# An antibody Fv against a DUF1491 family protein

A loop aspartate, met by tyrosine, arginine and phenylalanine from the starting antibody, was the most distinctive residue of this site on a DUF1491 family protein from Alphaproteobacteria. Beside its acidic loop lay a hydrophobic patch and an arginine-rich helix.

Target: MNQIRSEFWVQALLRRAEVAGAMGGVVRKGDVDAGAVLVRVSRLDGTSNFYVPARDMDGHRIWIQPLGPEPVEDERLNTYCDRRLEDDPDIWVVEIEDRSGRHFLTEPVEA

Starting Fv: VH: QVQLVQSGAEVKKPGASVKVSCKAFGYTFTDSGIHWVRQAPGQGLEWVGWIYARRGTTNYAQKFQGRVTMTRDTSISTAYMELSRLRSDDTAVYYCARSQRFLPFLDIWGQGTMVTVSS VL: DIQMTQSPSSVSASVGDRVTIACRASESSIYPANWYQQRPGKAPQLLIYAASTLVSGVPSRFSGSGSGTDFTLTINSLQPEDFATYYCQQEYNRPYTFGGGTKLEIK

In silico complex, binder last:
Amino acid sequence: MNQIRSEFWVQALLRRAEVAGAMGGVVRKGDVDAGAVLVRVSRLDGTSNFYVPARDMDGHRIWIQPLGPEPVEDERLNTYCDRRLEDDPDIWVVEIEDRSGRHFLTEPVEA
Amino acid sequence: QVQLVQSGAEVKKPGASVKVSCKAFGYTFTDSGIHWVRQAPGQGLEWVGWIYARRGTTNYAQKFQGRVTMTRDTSISTAYMELSRLRSDDTAVYYCARSQRFLPFLDIWGQGTMVTVSS
Amino acid sequence: DIQMTQSPSSVSASVGDRVTIACRASESSIYPANWYQQRPGKAPQLLIYAASTLVSGVPSRFSGSGSGTDFTLTINSLQPEDFATYYCQQEYNRPYTFGGGTKLEIK
């Protein structure tokens, strides 16, 4: 009943970014109900920070940076996302543009 | 607590098949891939393949293509690996290990299942 | 297949020593390597992912670095419980290969 549809969750994220002055959009639309959302934050210099949803050992939602905490070249990230889409065509890829790398996620990022 | 529990040790003759199970606890099974990694006595780790629990899609190392089948039953959060036409060099401990959805690392490992193939 | 070459294959060191283990991929990888520890008779455990990120609960004496083809695992101030075999792994191309392992023996 109270599960948030992926489409609504994405819209809420993009709205939070917009209110803070960061443009964003859907790079690849996934399953509107249950698709996992991969988040890119473009630094507008050909690099991006990248976040993937996960769970900690207590089951709490967290974000993990699977390519490390530093910005990665967009070409490398495109290859990563393409690989994930081959395994699961239901995923979303969302991009936020922010030179300082703000992600606007509400769950902790594992560092 | 998040864990993977595997079926018990097996002793098989050459030419037989073995099916090892891996039951997941403490997390949403369909949000994971289950990898199978084996280790022959005194040897290193060898990746056998994986299954994505949500969709049941698989990928196998070429060495095992045609002899291995990976399946899962989402209703009981269990993955299976079946290896056929066994030979003595298939003797190893077989581990299942979890990758969380789309993460490129194995964060939880089962205890291992010893499979011994001898005449 | 991408080969992962570890060196040394074994090392003996004393408690308190600093130990460095190297891992080299046969091709440049856009994905950083992972590191696993396997204690005798036990399943492997993830120590480090994305070359340098410690898994929660791993002691801070462990660190990882590297990019491209060259990765290292360092243990500062070696402890008796660090006696184990260490494996690097690449997850760029299937099959997801492991290094040959480095057995760490404590004098």
């Amino acid at each position: 009943m109270n599960q948030i549809r992926s489409e609504f969750w994405v819209q809420a994220l993009l709205r939070r970014a917009e209110v803070a002055g960061a443009m964003g959009g859907v790079v690849r639309k996934g399953d509107v109900d249950a698709g996992a959302v991969l988040v890119r934050v473009s630094r507008l210099d050909g690099t991006s920070n990248f976040y993937v949803p996960a769970r900690d050992m207590d089951g709490h939602r967290i974000w993990i940076q699977p390519l490390g905490p530093e910005p990665v070249e967009d070409e490398r990230l495109n290859t990563y996302c393409d690989r994930r889409l081959e395994d699961d065509p239901d995923i979303w890829v969302v991009e936020i543009e922010d030179r300082s790398g703000r992600h606007f996620l509400t769950e902790p990022v594992e560092a | 607590q998040v864990q993977l529990v595997q079926s018990g040790a097996e002793v098989k003759k050459p030419g037989a098949s073995v099916k090892v199970s891996c039951k997941a606890f403490g997390y949403t099974f369909t949000d994971s891939g289950i990898h199978w990694v084996r280790q022959a006595p005194g040897q290193g780790l060898e990746w056998v393949g994986w299954i994505y629990a949500r969709r049941g899609t698989t990928n196998y190392a070429q060495k095992f293509q045609g002899r291995v089948t990976m399946t899962r039953d989402t209703s009981i959060s269990t993955a299976y690996m079946e290896l056929s036409r066994l030979r003595s060099d298939d003797t190893a401990v077989y581990y299942c290990a979890r990758s969380q959805r789309f993460l490129p690392f194995l964060d939880i490992w089962g205890q291992g299942t010893m499979v011994t193939v001898s005449s | 297949d991408i080969q992962m070459t570890q060196s040394p294959s074994s090392v003996s060191a004393s408690v308190g020593d600093r130990v460095t283990i190297a891992c080299r991929a046969s091709e440049s990888s856009i994905y950083p390597a992972n590191w696993y520890q396997q204690r005798p008779g036990k399943a492997p455990q993830l120590l480090i992912y994305a070359a340098s990120t410690l898994v929660s609960g791993v002691p801070s004496r462990f660190s990882g670095s590297g990019s491209g083809t060259d990765f290292t695992l360092t243990i500062n101030s070696l402890q008796p419980e660090d006696f184990a075999t260490y494996y690097c792994q690449q997850e760029y191309n299937r099959p997801y290969t492991f290094g040959g392992g480095t057995k760490l023996e404590i004098k």

Nothing was measured; all structures and binding outcomes were computational predictions.

Binder residues carry HC (heavy chain) or LC (light chain) and are numbered sequentially, not by an antibody scheme. Unprefixed residues, like that aspartate, D88, are the target's. Each round mutated the incumbent, the best design so far.

## The acidic loop and its surroundings

Round 1 combined HC Y52->N, HC R101->E and LC P32->D. The tyrosine had hydrogen-bonded to D88, the arginine had salt-bridged it, and the proline had touched L67. What these mutations produced was essentially unaltered predicted binding, so the incumbent stayed. New salt bridges, LC D32 to R76 and HC R55 to D88, may have offset repulsion between HC E101 and D88.

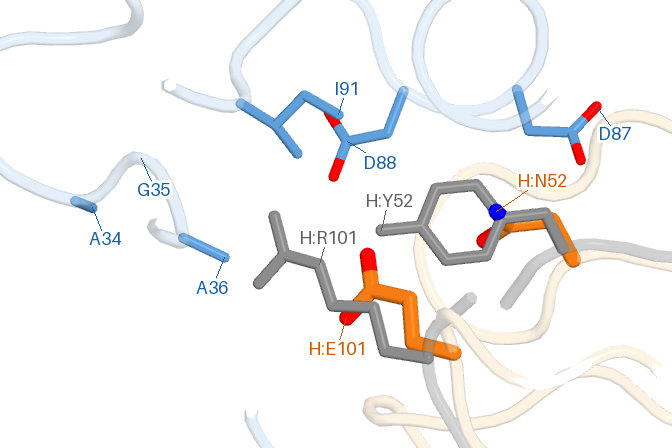
HC R101->E and HC Y52->N near A36, D87 and D88, with old side chains gray, new ones orange and target residues blue. In every panel, a dashed line is a polar contact in that particular model; the description keeps to bonds found in a majority of the models.

Round 2 tried HC Q100->Y, HC R101->E and HC L103->Y. The glutamine had contacted A54 and hydrogen-bonded to the target's R55 backbone, the arginine had paired with D88, and the leucine had covered V52 and I64. When the binder carried these, its predicted affinity fell steeply. No reliable pose emerged to explain why.

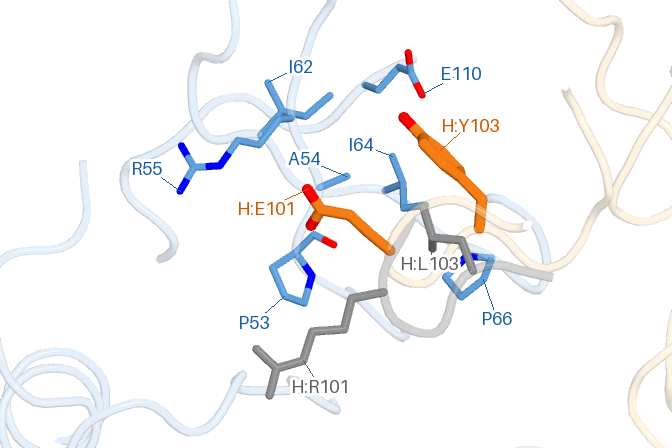
HC L103->Y and HC R101->E, shown with P53, A54 and I64.

Round 3 brought HC W50->R, HC Q100->V and LC N93->Y, at contacts with D87, with A54 and R55, and faintly with R83, respectively. This trio greatly weakened modelled binding. The pose was again uncertain, leaving the repeated loss of HC Q100 as a suspect.

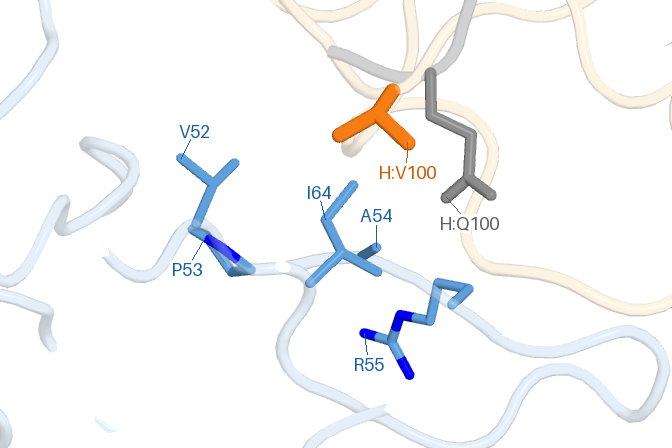
HC Q100->V near A54 and R55.

In round 4, three changes were made: HC R55->Q, LC P32->Y and LC Y92->L. The originals had salt-bridged D90, touched L67 and lain against R83, respectively. The outcome for predicted binding was a decline. LC Y32 added contact with R76, but HC Q55 only hydrogen-bonded to D90 and LC L92 merely grazed the helix, probably a poor exchange.

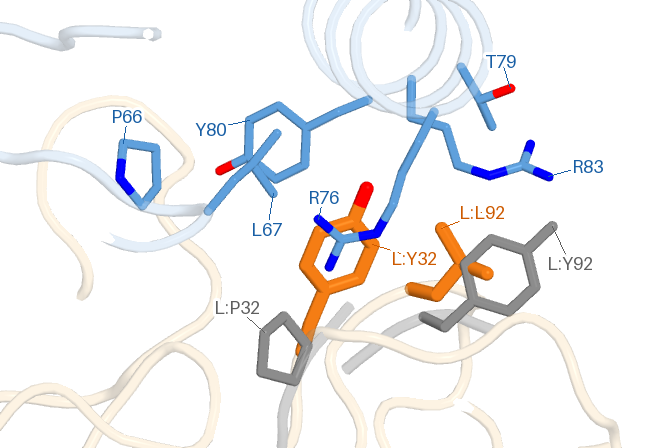
LC P32->Y and LC Y92->L near L67, R76 and R83.

Round 5 tested LC R94->K, at a salt bridge to D87. For this mutation, the computed binding verdict was favorable, and it entered the incumbent. Lysine kept the bridge but approached the like-charged R84, so the contacts did not explain the gain.

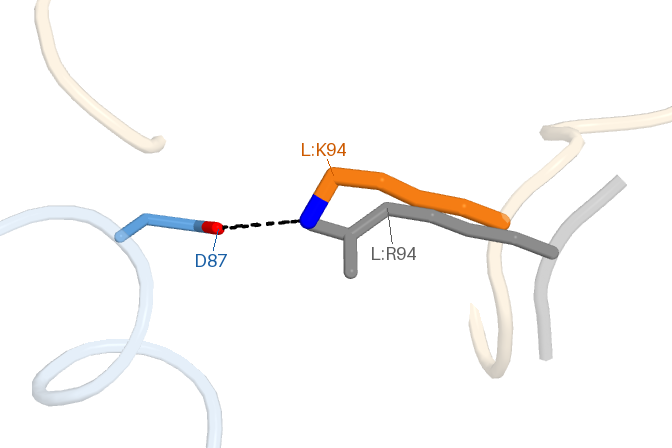
LC R94->K beside D87.

Round 6 combined HC Y52->N, LC P32->N and LC P95->I. The first position had engaged D88, the second L67, and the third nothing consistently. What they produced was tighter predicted binding, and all were carried forward. The new residues made little or no contact, but HC F102 gained packing against A36 and P53, suggesting an indirect effect on loop placement.

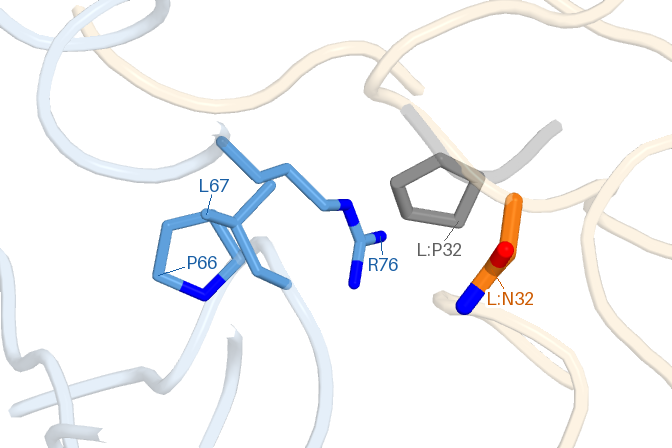
LC P32->N near P66, L67 and R76.

## HC CDR3 and the neighboring LC loops

Round 7 introduced HC Q100->S, HC R101->H and LC T53->M, replacing partners of A54 and R55, of D88, and of A111, respectively. With these in place, expected affinity dropped sharply. LC M53 reached G68 and P69, and HC H101 made a backbone hydrogen bond to R84. However, HC S100 disengaged and HC F102 lost A36, L38 and V52, suggesting an unseated loop.

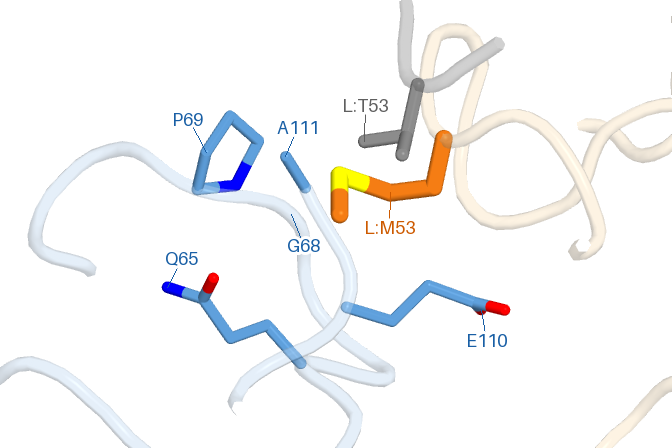
LC T53->M near G68, P69 and A111.

Round 8 joined HC S99->Q to the reversions LC N32->P and LC I95->P. Only the asparagine had touched the target, brushing L67 and R76. The combination greatly weakened predicted binding. HC Q99 skimmed R84 and LC I30 lost Y80, modest changes that did not account for so large a drop.

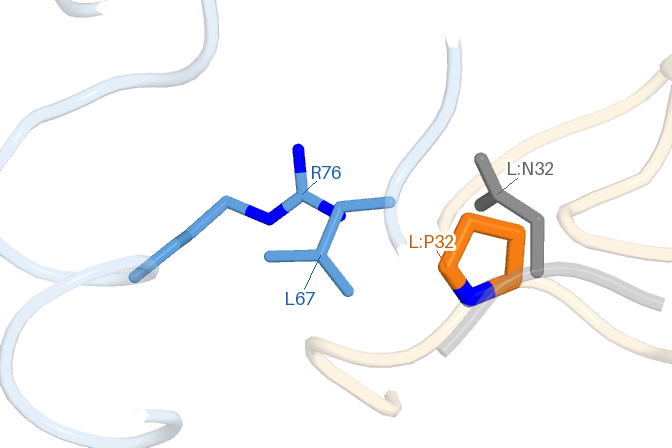
LC N32->P beside L67 and R76.

## The basic helix and adjoining surface

In round 9, a single change was made: LC I30->T. Isoleucine had rested against R76, T79 and Y80. The computed outcome was a decline in binding. Threonine kept Y80 and a backbone hydrogen bond to R76 but lost the other packing, probably because it was smaller and more polar.

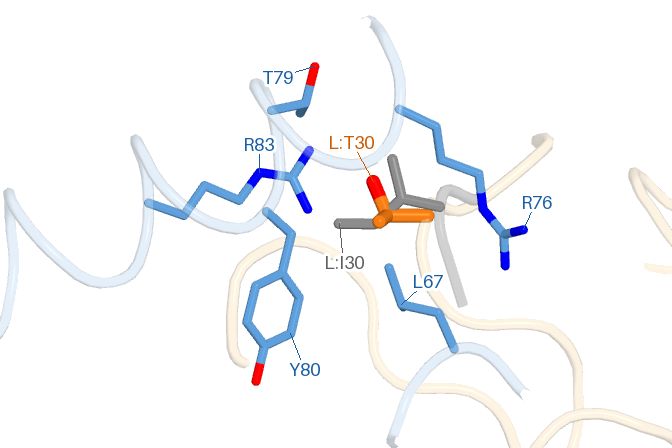
LC I30->T near R76, T79 and Y80.

Round 10 tried HC D107->W, LC I30->Q and LC Y31->W. The aspartate had grazed M57, the isoleucine had lain along the helix, and the tyrosine had touched L67 and Y80 while hydrogen-bonding to R84. Here the predicted binding verdict was strongly unfavorable. HC W107 spread over D56, M57, I62 and I64, apparently too little to repay the lost LC I30 packing and R84 bond.

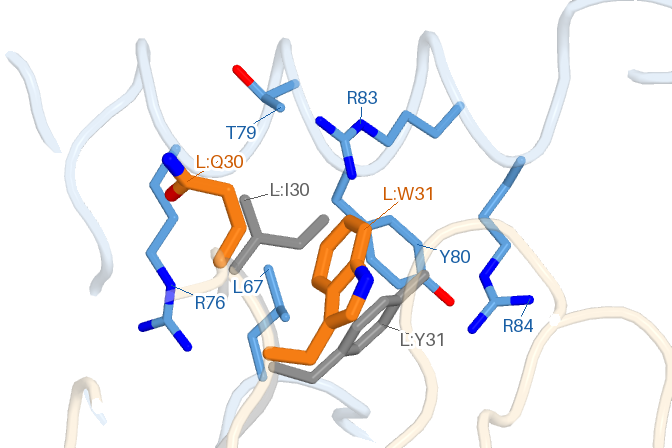
LC I30->Q and LC Y31->W near L67, R76, Y80 and R84.

Round 11 made LC I30->E, again removing the isoleucine that covered R76, T79 and Y80. What it produced was weaker modelled binding. Glutamate salt-bridged R83 but gave up T79 and Y80, suggesting that nonpolar fit mattered more here than complementary charge.

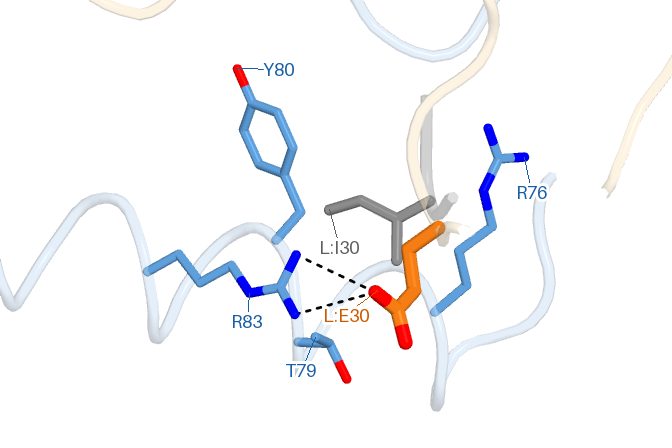
LC I30->E near R76, T79, Y80 and R83.

Round 12 combined HC R101->L, HC F102->Y and LC A50->F. The arginine had paired with D88, the phenylalanine had nestled among A36, L38, V52, P53 and I91, and the alanine had skirted Q65 through G68. When the binder carried these, its computed affinity fell steeply. LC F50 met P66, HC L101 disengaged, and HC Y102 left L38, V52 and P53 while hydrogen-bonding to D88. Its hydroxyl may have drawn the ring off the patch.

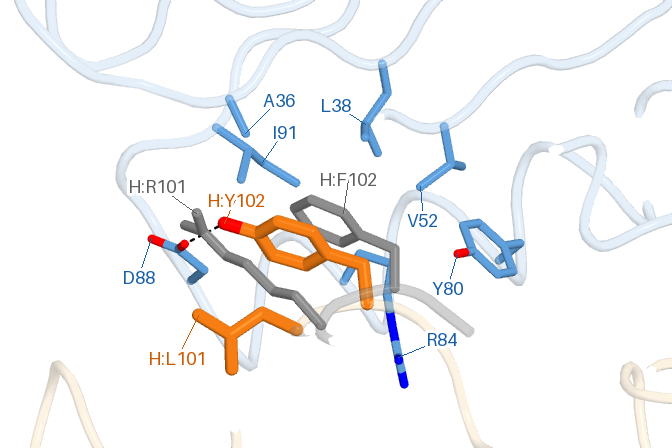
HC F102->Y and HC R101->L near L38, V52, D88 and I91.

Round 13 isolated LC N32->P, where asparagine had lightly touched L67 and R76. This reversion left predicted binding about as it was, and the incumbent kept asparagine. Proline settled against L67. By inference, round 8's drop owed more to HC S99->Q, LC I95->P or both.

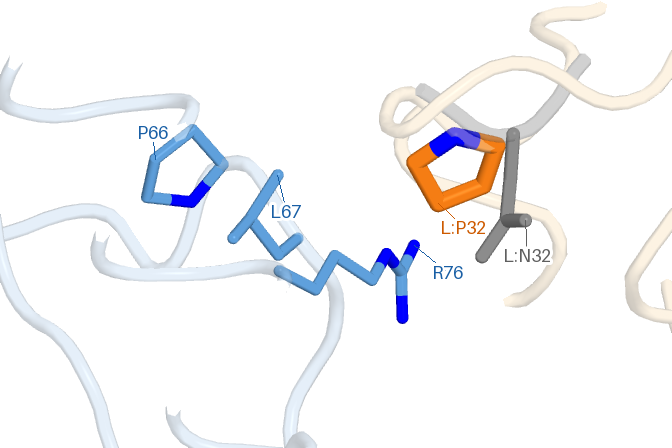
LC N32->P near P66, L67 and R76.

In round 14, the changes were LC S29->T, LC I30->E and LC K94->Y. The serine had lacked steady contact, the isoleucine had covered the helix, and the lysine had bridged to D87. The outcome for modelled binding was a decline. LC T29 brushed R76 and LC Y94 hydrogen-bonded to R84 and D87, but LC E30 again missed T79 and Y80, which alone could explain the result.

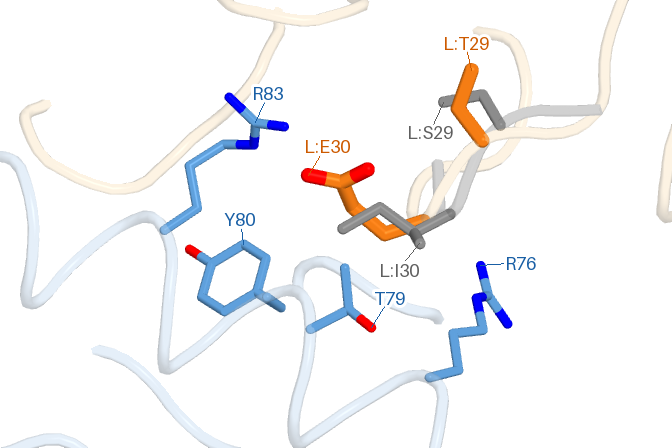
LC I30->E and LC S29->T near R76, T79 and R83.

## The hydrophobic patch and its charged rim

Round 15 tried HC F102->L, HC D107->A and LC Y49->L. The phenylalanine had occupied the patch, the aspartate had grazed M57, and the framework tyrosine had touched I64 and hydrogen-bonded to E110. For this set, the predicted binding verdict was unfavorable. HC L102 lost A36, V52 and P53, LC L49 lost E110, and LC I30 lost its helix packing; any of these could have contributed.

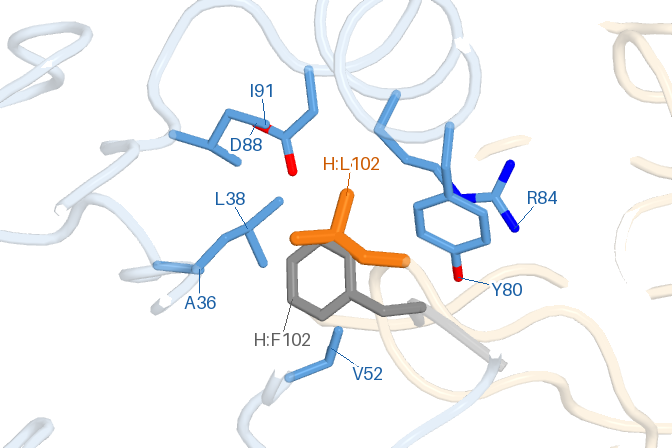
HC F102->L among A36, L38, V52 and I91.

Round 16 combined HC R101->E, LC S28->D and LC Y31->S. The arginine had bridged to D88, the serine had had no steady partner, and the tyrosine had engaged L67, Y80 and R84. What they produced was tighter predicted binding and a new incumbent. LC S31 kept Y80, and salt bridges formed from LC D28 to R76, LC E91 to R84, HC R54 to D90 and HC R55 to D87. These plausibly outweighed placing HC E101 near the like-charged D88.

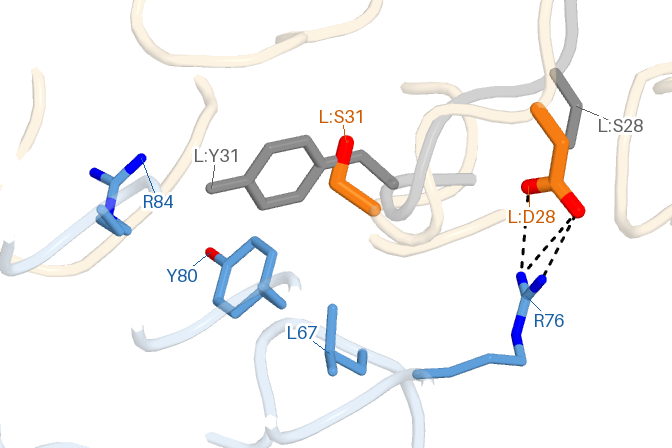
LC Y31->S and LC S28->D near L67, R76, Y80 and R84.

Round 17 introduced HC F102->Q, HC L103->E and LC A50->I. The phenylalanine had filled the patch, the leucine had covered V52 and I64, and the alanine had brushed Q65, P66 and G68. With these mutations, expected affinity fell. HC Q102 kept much of the patch and LC I50 gained packing, but HC E103 left V52 and I64. The pose shifted and salt bridges to the acidic loop broke, perhaps because polar side chains sat poorly on the nonpolar surface.

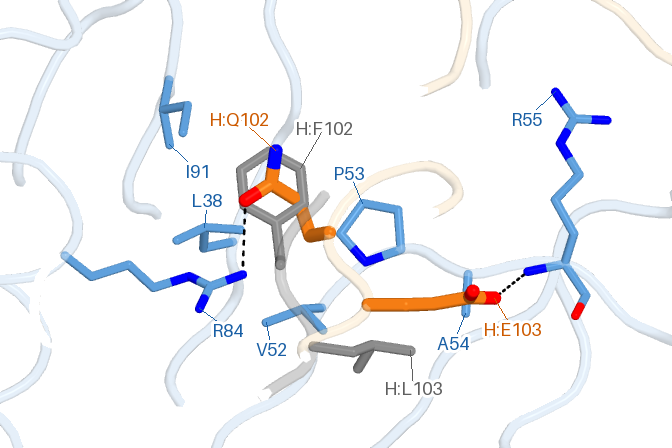
HC F102->Q and HC L103->E near L38, V52, P53 and A54.

## The whole interface

The best design came from round 16 and was predicted to bind far better than the start, with a confidently modelled interface. It carried HC Y52->N, HC R101->E, LC S28->D, LC Y31->S, LC P32->N, LC R94->K and LC P95->I.

Final Fv: VH: QVQLVQSGAEVKKPGASVKVSCKAFGYTFTDSGIHWVRQAPGQGLEWVGWINARRGTTNYAQKFQGRVTMTRDTSISTAYMELSRLRSDDTAVYYCARSQEFLPFLDIWGQGTMVTVSS VL: DIQMTQSPSSVSASVGDRVTIACRASEDSISNANWYQQRPGKAPQLLIYAASTLVSGVPSRFSGSGSGTDFTLTINSLQPEDFATYYCQQEYNKIYTFGGGTKLEIK

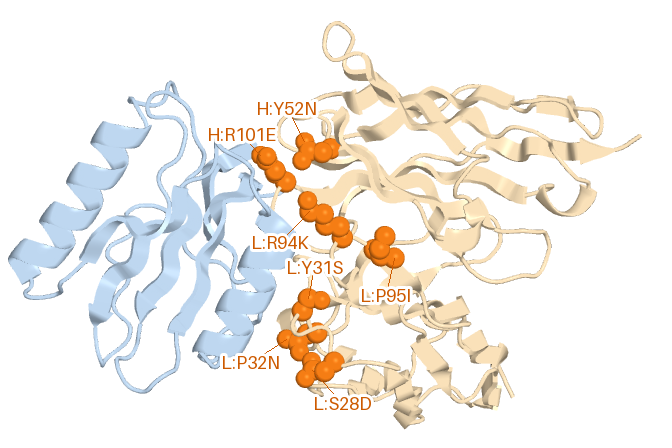
The final complex, with the target pale blue, the binder pale orange and side chains differing from the start as orange spheres.

The predictions favored a nonpolar center: HC F102 on A36, L38, V52, P53 and I91, and HC L103 on V52 and I64, with HC Q100 alongside hydrogen-bonding to the target's R55 backbone. Every design replacing one of these fared worse, although none was changed alone. Single mutations did support a branched, nonpolar LC I30 against the helix, and lysine over arginine at LC 94, which finally paired with E86.

Around that center, the predictions favored complementary charge, with HC R54 and HC R55 facing D87, D88 and D90, and LC D28 and LC E91 facing R76 and R84. Aromatic LC Y49 and LC Y92 remained against I64 and R83, while HC Y52, HC R101 and LC Y31 were replaceable in some combinations. The predictions argued against polar substitutions at LC 30, HC 102 and HC 103, even where these offered a new hydrogen bond or salt bridge.